The target is dynein light chain roadblock-type 1 from the obscura group.

Target sequence: MLLDAPERPPRSLRYVEDAFDQISKRRNIRDIVILNDLGHPVKSTMGHDDSVQFAGLFQAIRGRLERGMKIIDPTDELLMLRVRTKTNEVLLTPDSKITVIVVQNAQDDFQK

Starting nanobody, numbered sequentially along the chain: EVQLVESGGGLVQAGGSLRLSCVASGITDGFNNGAWYRQPPGNERDWVATIIGSFTSYADSVKGRFTVSRDNAKNTLYLQMNSLEPEDTATYYCWDKARRIWGQGTLVTVSS

Predicted complex (target, then binder):
Amino acid sequence: MLLDAPERPPRSLRYVEDAFDQISKRRNIRDIVILNDLGHPVKSTMGHDDSVQFAGLFQAIRGRLERGMKIIDPTDELLMLRVRTKTNEVLLTPDSKITVIVVQNAQDDFQK
Amino acid sequence: EVQLVESGGGLVQAGGSLRLSCVASGITDGFNNGAWYRQPPGNERDWVATIIGSFTSYADSVKGRFTVSRDNAKNTLYLQMNSLEPEDTATYYCWDKARRIWGQGTLVTVSS
């Protein structure tokens, strides 16, 4: 799990690092962008401009989905957003303290 | 054709150090995203370390002892292994995340 006991500065920093480590061990990962609760990149494997662009786009998509879901069923909660394109797959996972965006290969089988 | 060739393995006493190299032939744009895995005798290939852009990540069992780095001018990924233990005995493989290719491996044997 990415969450720990109530947030403190050393634990918040370790929380982001633990998330990065868990994702980094996967072979099919192309990029990782971790956002804070304001939607700003705090750790990213992308260049700065790309990080800001991905953050803005996926935060906007997330916001629209969450608003729509509350209209449909206010007791429901967005756990994960998966966007699959011809060449890439982007996973957005909201967490109470961070948002994790992962860019990975479009196929689950990455052995070739 | 791109190939990865590991080197630097061998027999070393516990407490010793080795530096593994992984040279990518046939490229000029470097080793931006890479990883090291190891396969102990009779076991599955385990993750050791990852480098993506400027960020590094390590398995808990090697943190503080191993350091991954690269020299893009030489198209080479490195693994500096210090304070080696018998449990580090394995065939070490480099993985090019961008090109999704494995090297052929280099054997590390740590004797007590």

Nothing here was measured: all structures and effects on binding are computational predictions.

Judged against the starting design, which was the first parent, I52L made no predicted difference to binding. I52, in the binder's CDR2, packed against T45 in a target loop, and leucine did the same. The site apparently accepted either aliphatic shape, and the parent was kept.

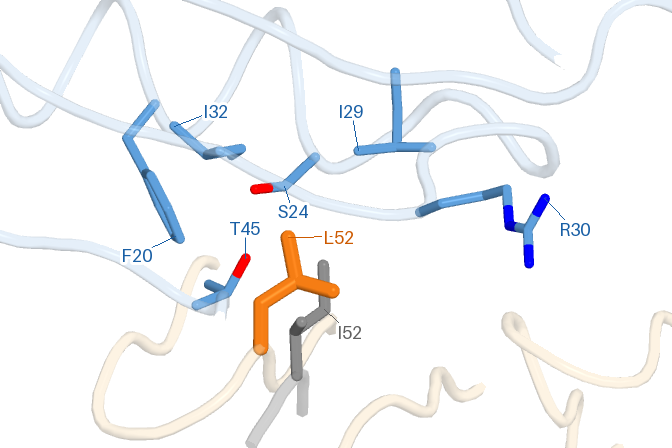
I52L beside target F20, S24, I29 and T45, with the old side chain in gray, the new one in orange and target residues in blue. Only one of the repeated predictions is pictured each time, with dashes for its possible hydrogen bonds; the text follows the consensus of the predictions, so the two can differ.

The I52T mutant showed a loss of predicted affinity and could not be placed on the target with confidence. Threonine keeps isoleucine's branching but is smaller and polar, so the contact with target T45 probably needed more hydrocarbon than it could offer.

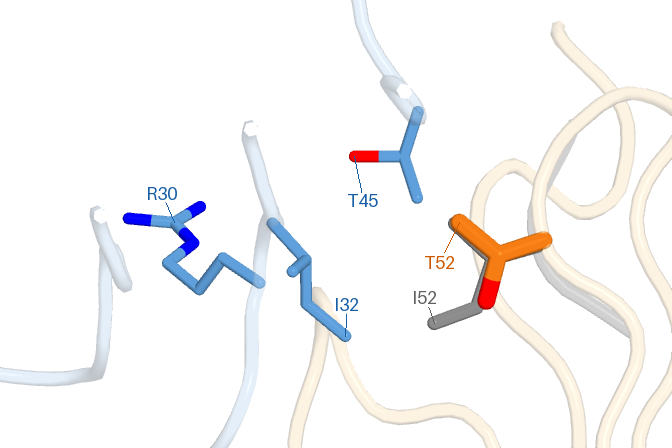
I52T with target R30, I32 and T45.

For R100H, in CDR3, the predicted outcome was weaker binding. The arginine had only grazed target N105, yet the histidine mutant had no reliable docking. So faint a contact does not explain the loss.

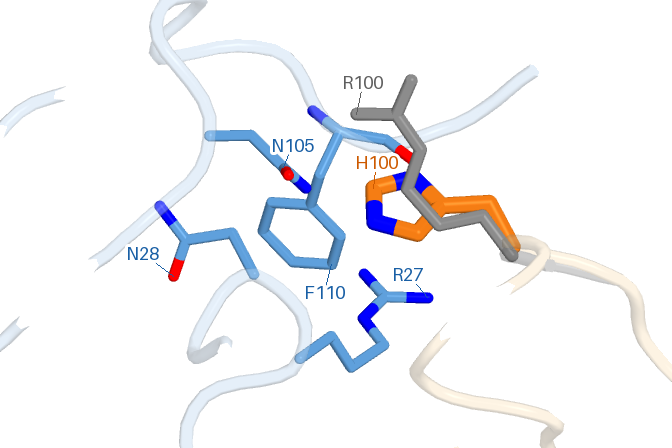
R100H, laid onto the parent's pose, near target R27, N28, N105 and F110.

The modelled interface of T50N was likely worse than the parent's. T50, in CDR2, lay against S24 of the target helix and hydrogen-bonded to its backbone. The mutant's binding mode was uncertain; asparagine can also donate a hydrogen bond, but perhaps not from the same close position.

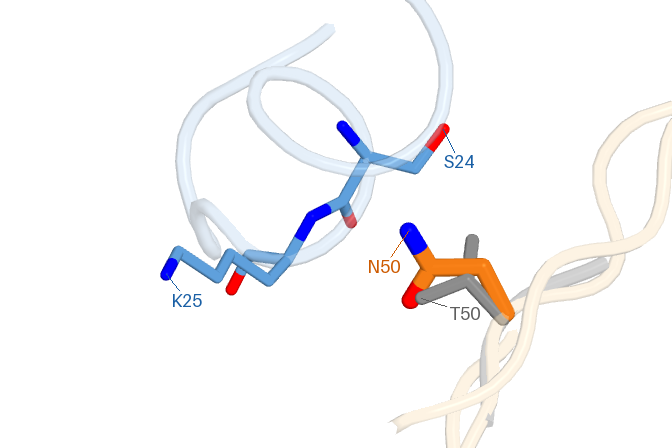
T50N, superimposed on the parent's pose, with target S24 and K25.

The calculations placed R100N below the parent. A short amide replaced the long side chain that had brushed target N105, and no dependable complex emerged. Like histidine, asparagine lacks arginine's flexible reach, which may have mattered.

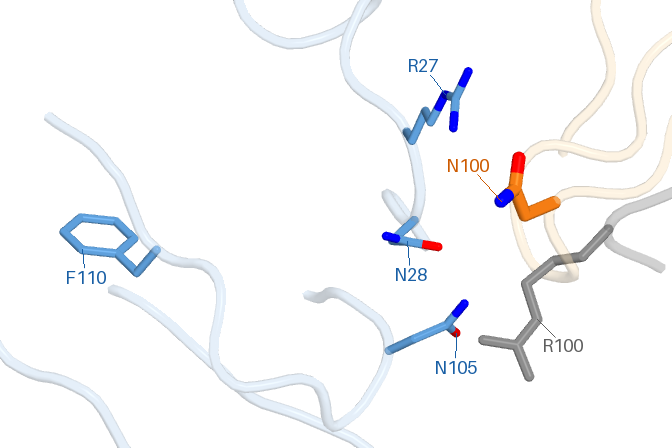
R100N near target R27, N28, N105 and F110.

Compared with the parent, S57I diminished predicted binding. S57, in CDR2, sat against F20 and D21 of the target helix and hydrogen-bonded to D21. Isoleucine removes the hydroxyl and puts hydrophobic bulk beside a carboxylate, either of which could explain why the mutant found no convincing placement.

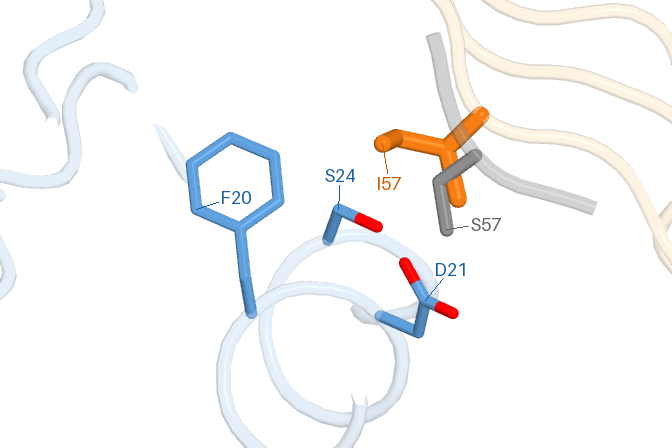
S57I with target F20, D21 and S24.

The double mutant G53R, R100M gave a large gain in predicted affinity. G53, in CDR2, had made no consistent contact, whereas arginine formed a salt bridge with D31 on a target strand and a hydrogen bond to the backbone of target T45. In CDR3, methionine packed against target N28 and N105, where arginine had scarcely reached. Binder S57 stopped packing against target D21, though their hydrogen bond remained. Either edit could have contributed, and both were carried into the new parent.

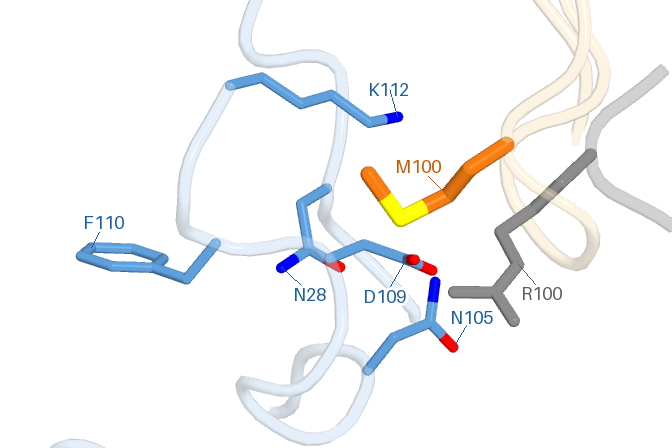
R100M, one of the two edits, with target N28, N105, D109, F110 and K112.

For R53T, the prediction was a large loss of affinity. Threonine still hydrogen-bonded to the backbone of target T45, but the salt bridge to target D31 was gone. Since M100 was still present, this comparison showed that the arginine mattered in its own right, most likely through the charge pair.

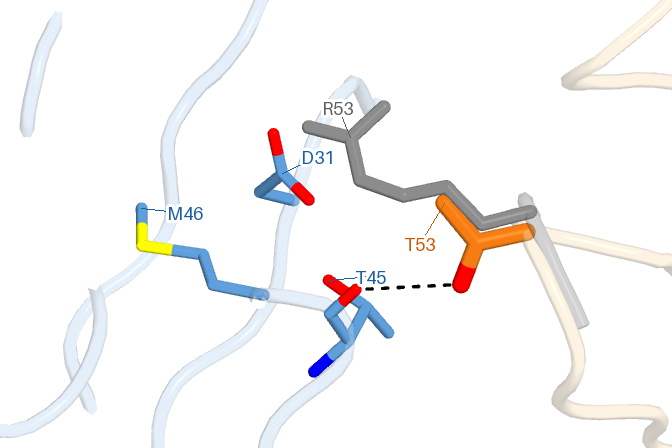
R53T with target D31, T45 and M46.

With N33I and F55W together, the interface was expected to be worse than the parent's. N33, in CDR1, had hydrogen-bonded to the backbone of target R30; isoleucine could only pack against that residue. In CDR2, F55 had rested on target S44 and T45, while tryptophan contacted F20, K43 and T45. Binder M100 also lost touch with target N28. The missing hydrogen bond and the larger ring were both plausible causes, and could not be separated.

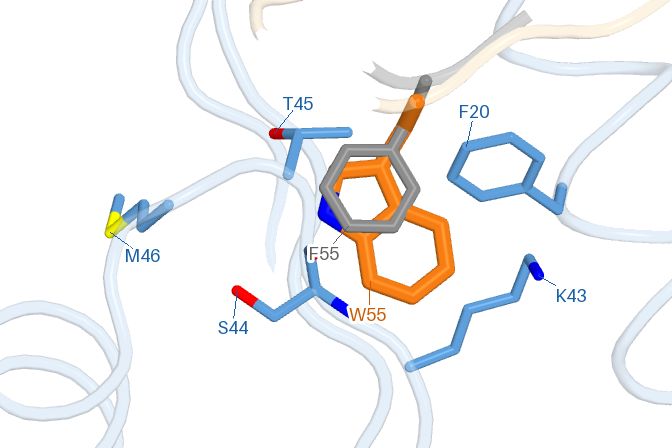
F55W, one edit of the pair, with target F20, K43, S44, T45 and M46.

Modelling put F55L above the parent. Leucine kept phenylalanine's contacts with target S44 and T45 and added F20 and K43, spanning the helix and the neighboring strand. Tryptophan had reached those two as well, but at the expense of S44, so a compact hydrophobic side chain may fit this patch more evenly than a ring. This mutant became the parent.

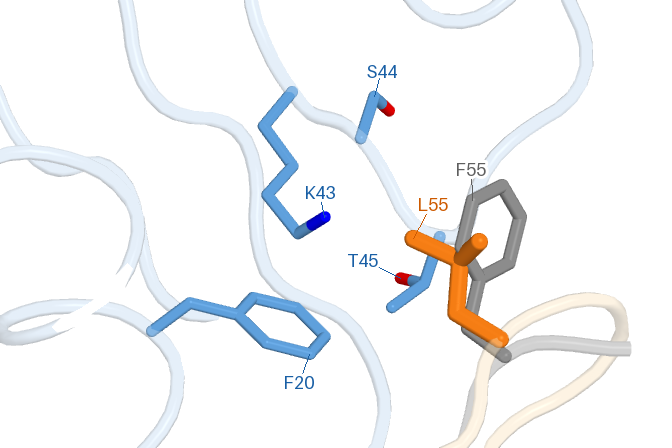
F55L among target F20, K43, S44 and T45.

Against this new parent, W95L weakened predicted binding. W95, in CDR3, both packed on R27 in a target loop and hydrogen-bonded to its backbone. Leucine kept some packing but has no side-chain donor. Binder K97 and M100 also came into contact with R27, apparently without making up for the indole.

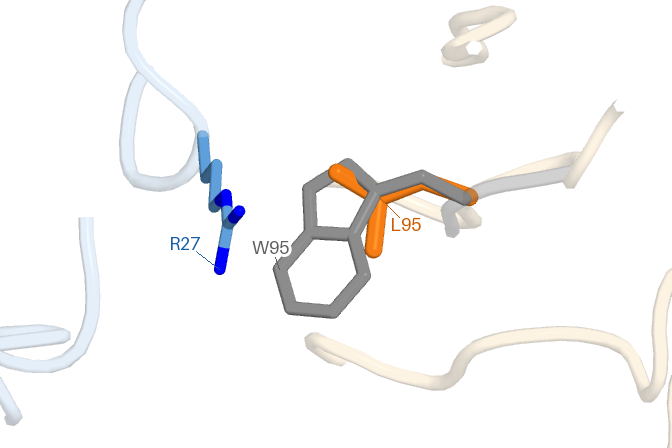
W95L beside target R27.

The I52P mutant suffered a large drop in predicted affinity, with no trustworthy pose. In this parent, I52 packed against both I29 and T45 of the target. Proline offers less reach, lacks a backbone NH and restricts the chain, so it may have disturbed CDR2 as well as giving up that packing.

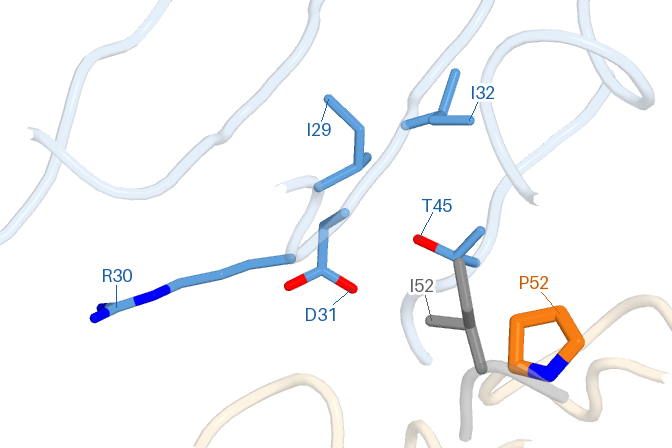
I52P with target I29, R30, D31, I32 and T45.

For T50G with R53Y, the computed outcome was much weaker binding. Glycine removed the side chain that had packed and hydrogen-bonded at target S24, and tyrosine could not replace the salt bridge to target D31. The complex was no longer well defined. Both positions had already proved sensitive, so neither edit could be blamed alone.

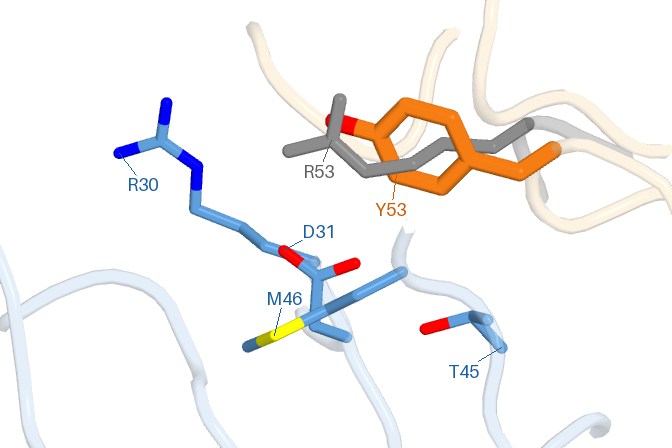
R53Y, one of the paired edits, with target R30, D31, T45 and M46.

The predicted interface of W95Q was far poorer than the parent's. Glutamine made only glancing contact with target R27, losing both the packing and the backbone hydrogen bond, although binder I52 picked up a contact with target I32. Together with the milder loss for leucine, this suggested that a polar group alone was not enough: tryptophan supplies a broad surface and holds a donor rigidly in place.

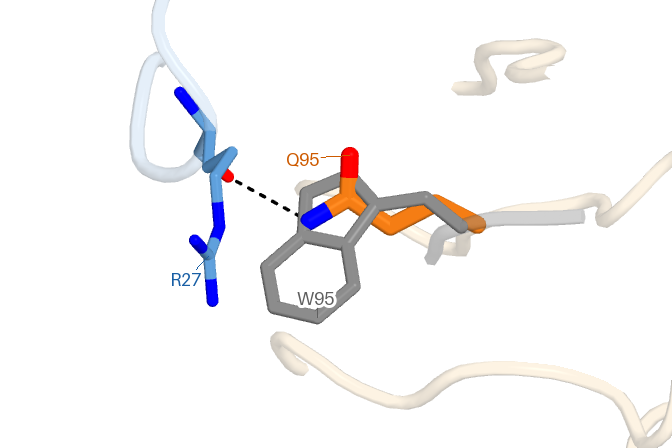
W95Q beside target R27.

The calculations ranked K97Y above the parent. K97, in CDR3, had hydrogen-bonded to the backbone of target S24 and R26, and through its own backbone to target N105. Tyrosine preserved all of these bonds and added packing against R27, N28 and I29 in the target loop. Binder W47, in the framework, also gained a hydrogen bond to the backbone of target S24. Lysine's charge thus seemed dispensable, with the hydroxyl serving the polar role and the ring filling space along the loop. The edit was carried forward.

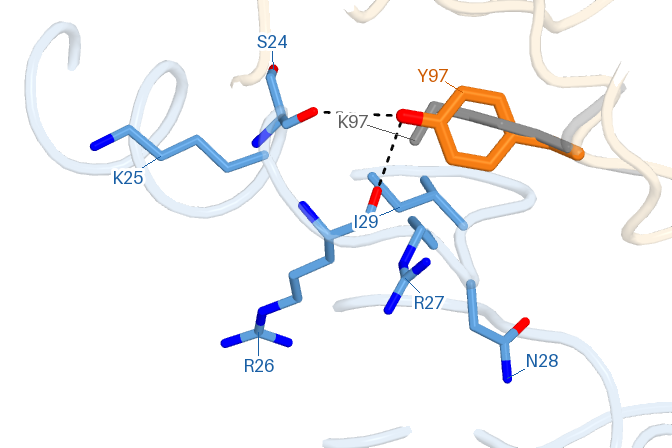
K97Y with target S24, K25, R26, R27, N28 and I29.

Relative to that parent, S57N with A98V greatly diminished predicted binding. S57 had packed on target F20 and hydrogen-bonded to D21, while A98, in CDR3, had only skimmed target N105. Both edits added bulk, and the mutant could not be docked reliably. Crowding at the helix would fit the earlier S57I result, but the valine could also have been responsible.

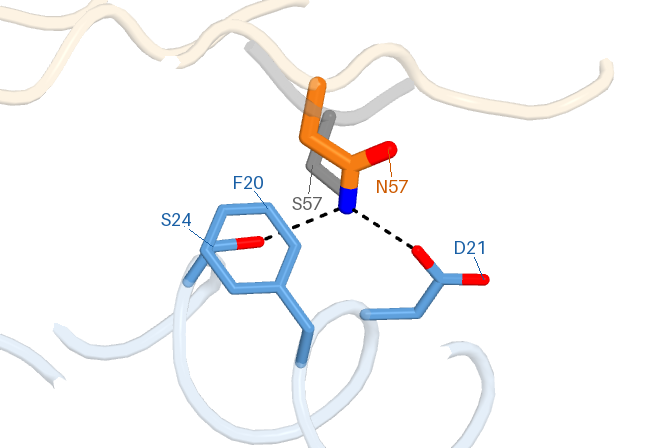
S57N, one of the two edits, with target F20, D21 and S24.

The T50Q mutant showed a large loss of predicted affinity and no settled binding mode. As with asparagine, an amide did not stand in for threonine at target S24. The simplest reading was that a short hydroxyl side chain suited the narrow gap to the target backbone.

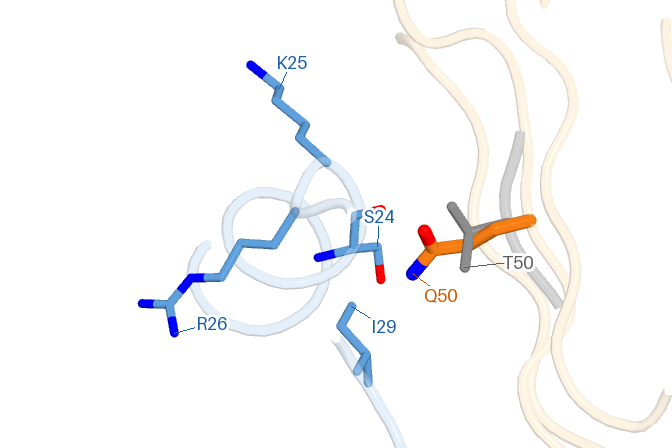
T50Q, laid onto the parent's pose, with target S24, K25, R26 and I29.

For I52Y with S57H, the prediction was a steep fall in affinity. Rings replaced both the isoleucine on target I29 and T45 and the serine at target F20 and D21. The model gave no credible placement. Crowding along CDR2 was a reasonable guess, though the share of each edit was unknown.

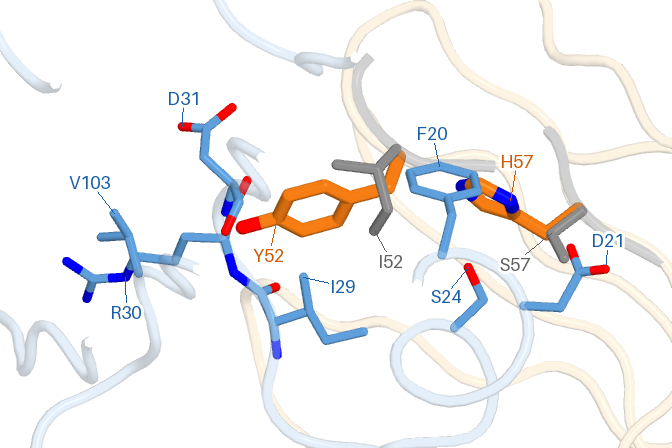
I52Y and S57H, superimposed on the parent's pose, with target F20, D21, S24, I29, R30, D31 and V103.

The modelled interface of S57K was much worse than the parent's, and its pose was uncertain. Lysine might in principle pair with target D21, but serine already hydrogen-bonded there, and binder K63 already supplied a salt bridge. Every replacement tried at position 57 was larger than serine, suggesting that space mattered more than charge.

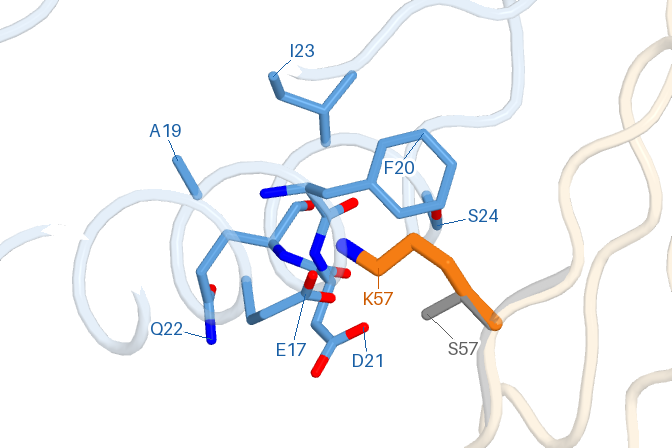
S57K, laid onto the parent's pose, with the target stretch from A19 to S24 and nearby E17.

The best design overall carried G53R, F55L, K97Y and R100M. It had a confidently modelled interface and was predicted to bind far better than the starting nanobody.

Final sequence: EVQLVESGGGLVQAGGSLRLSCVASGITDGFNNGAWYRQPPGNERDWVATIIRSLTSYADSVKGRFTVSRDNAKNTLYLQMNSLEPEDTATYYCWDYARMIWGQGTLVTVSS

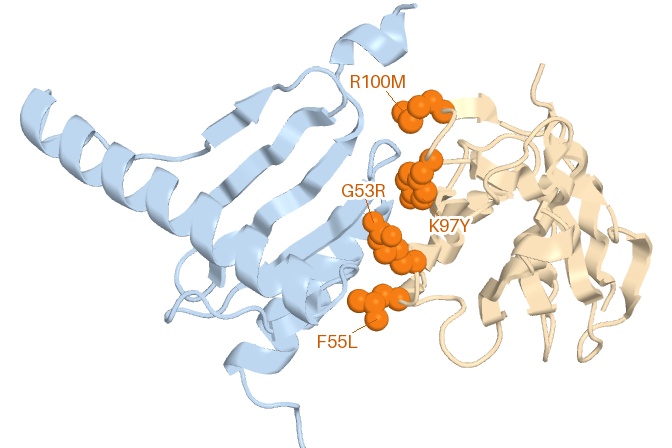
The final complex, with the target in pale blue, the binder in pale orange and the side chains that differ from the start as orange spheres.

The predictions favor a binder that hydrogen-bonds to the target's exposed backbone from S24 to R30 while packing closely around it. In CDR3, that meant aromatic side chains with a donor: W95 on target R27, and Y97 bonding to target S24 and R26 while lying along R27 to I29. M100 packed on target N28 and N105, though its benefit was never isolated. Binder N33 bonded to the backbone of target R30, and framework residues Y37, W47 and W102 covered target S24, K25 and R27; of these four, only N33 was edited, and never alone.

In CDR2, the predictions favor arginine at 53 to pair with target D31, leucine at 55 for the patch from target F20 to K43, S44 and T45, and isoleucine or leucine at 52 against target T45. Against the target helix they favor small hydroxyl side chains, T50 at S24 and S57 at D21, with framework K63 providing the countercharge to D21. They argue against larger side chains at 50 or 57, threonine or proline at 52, histidine or asparagine at 100, and giving up either the charge at 53 or the indole at 95.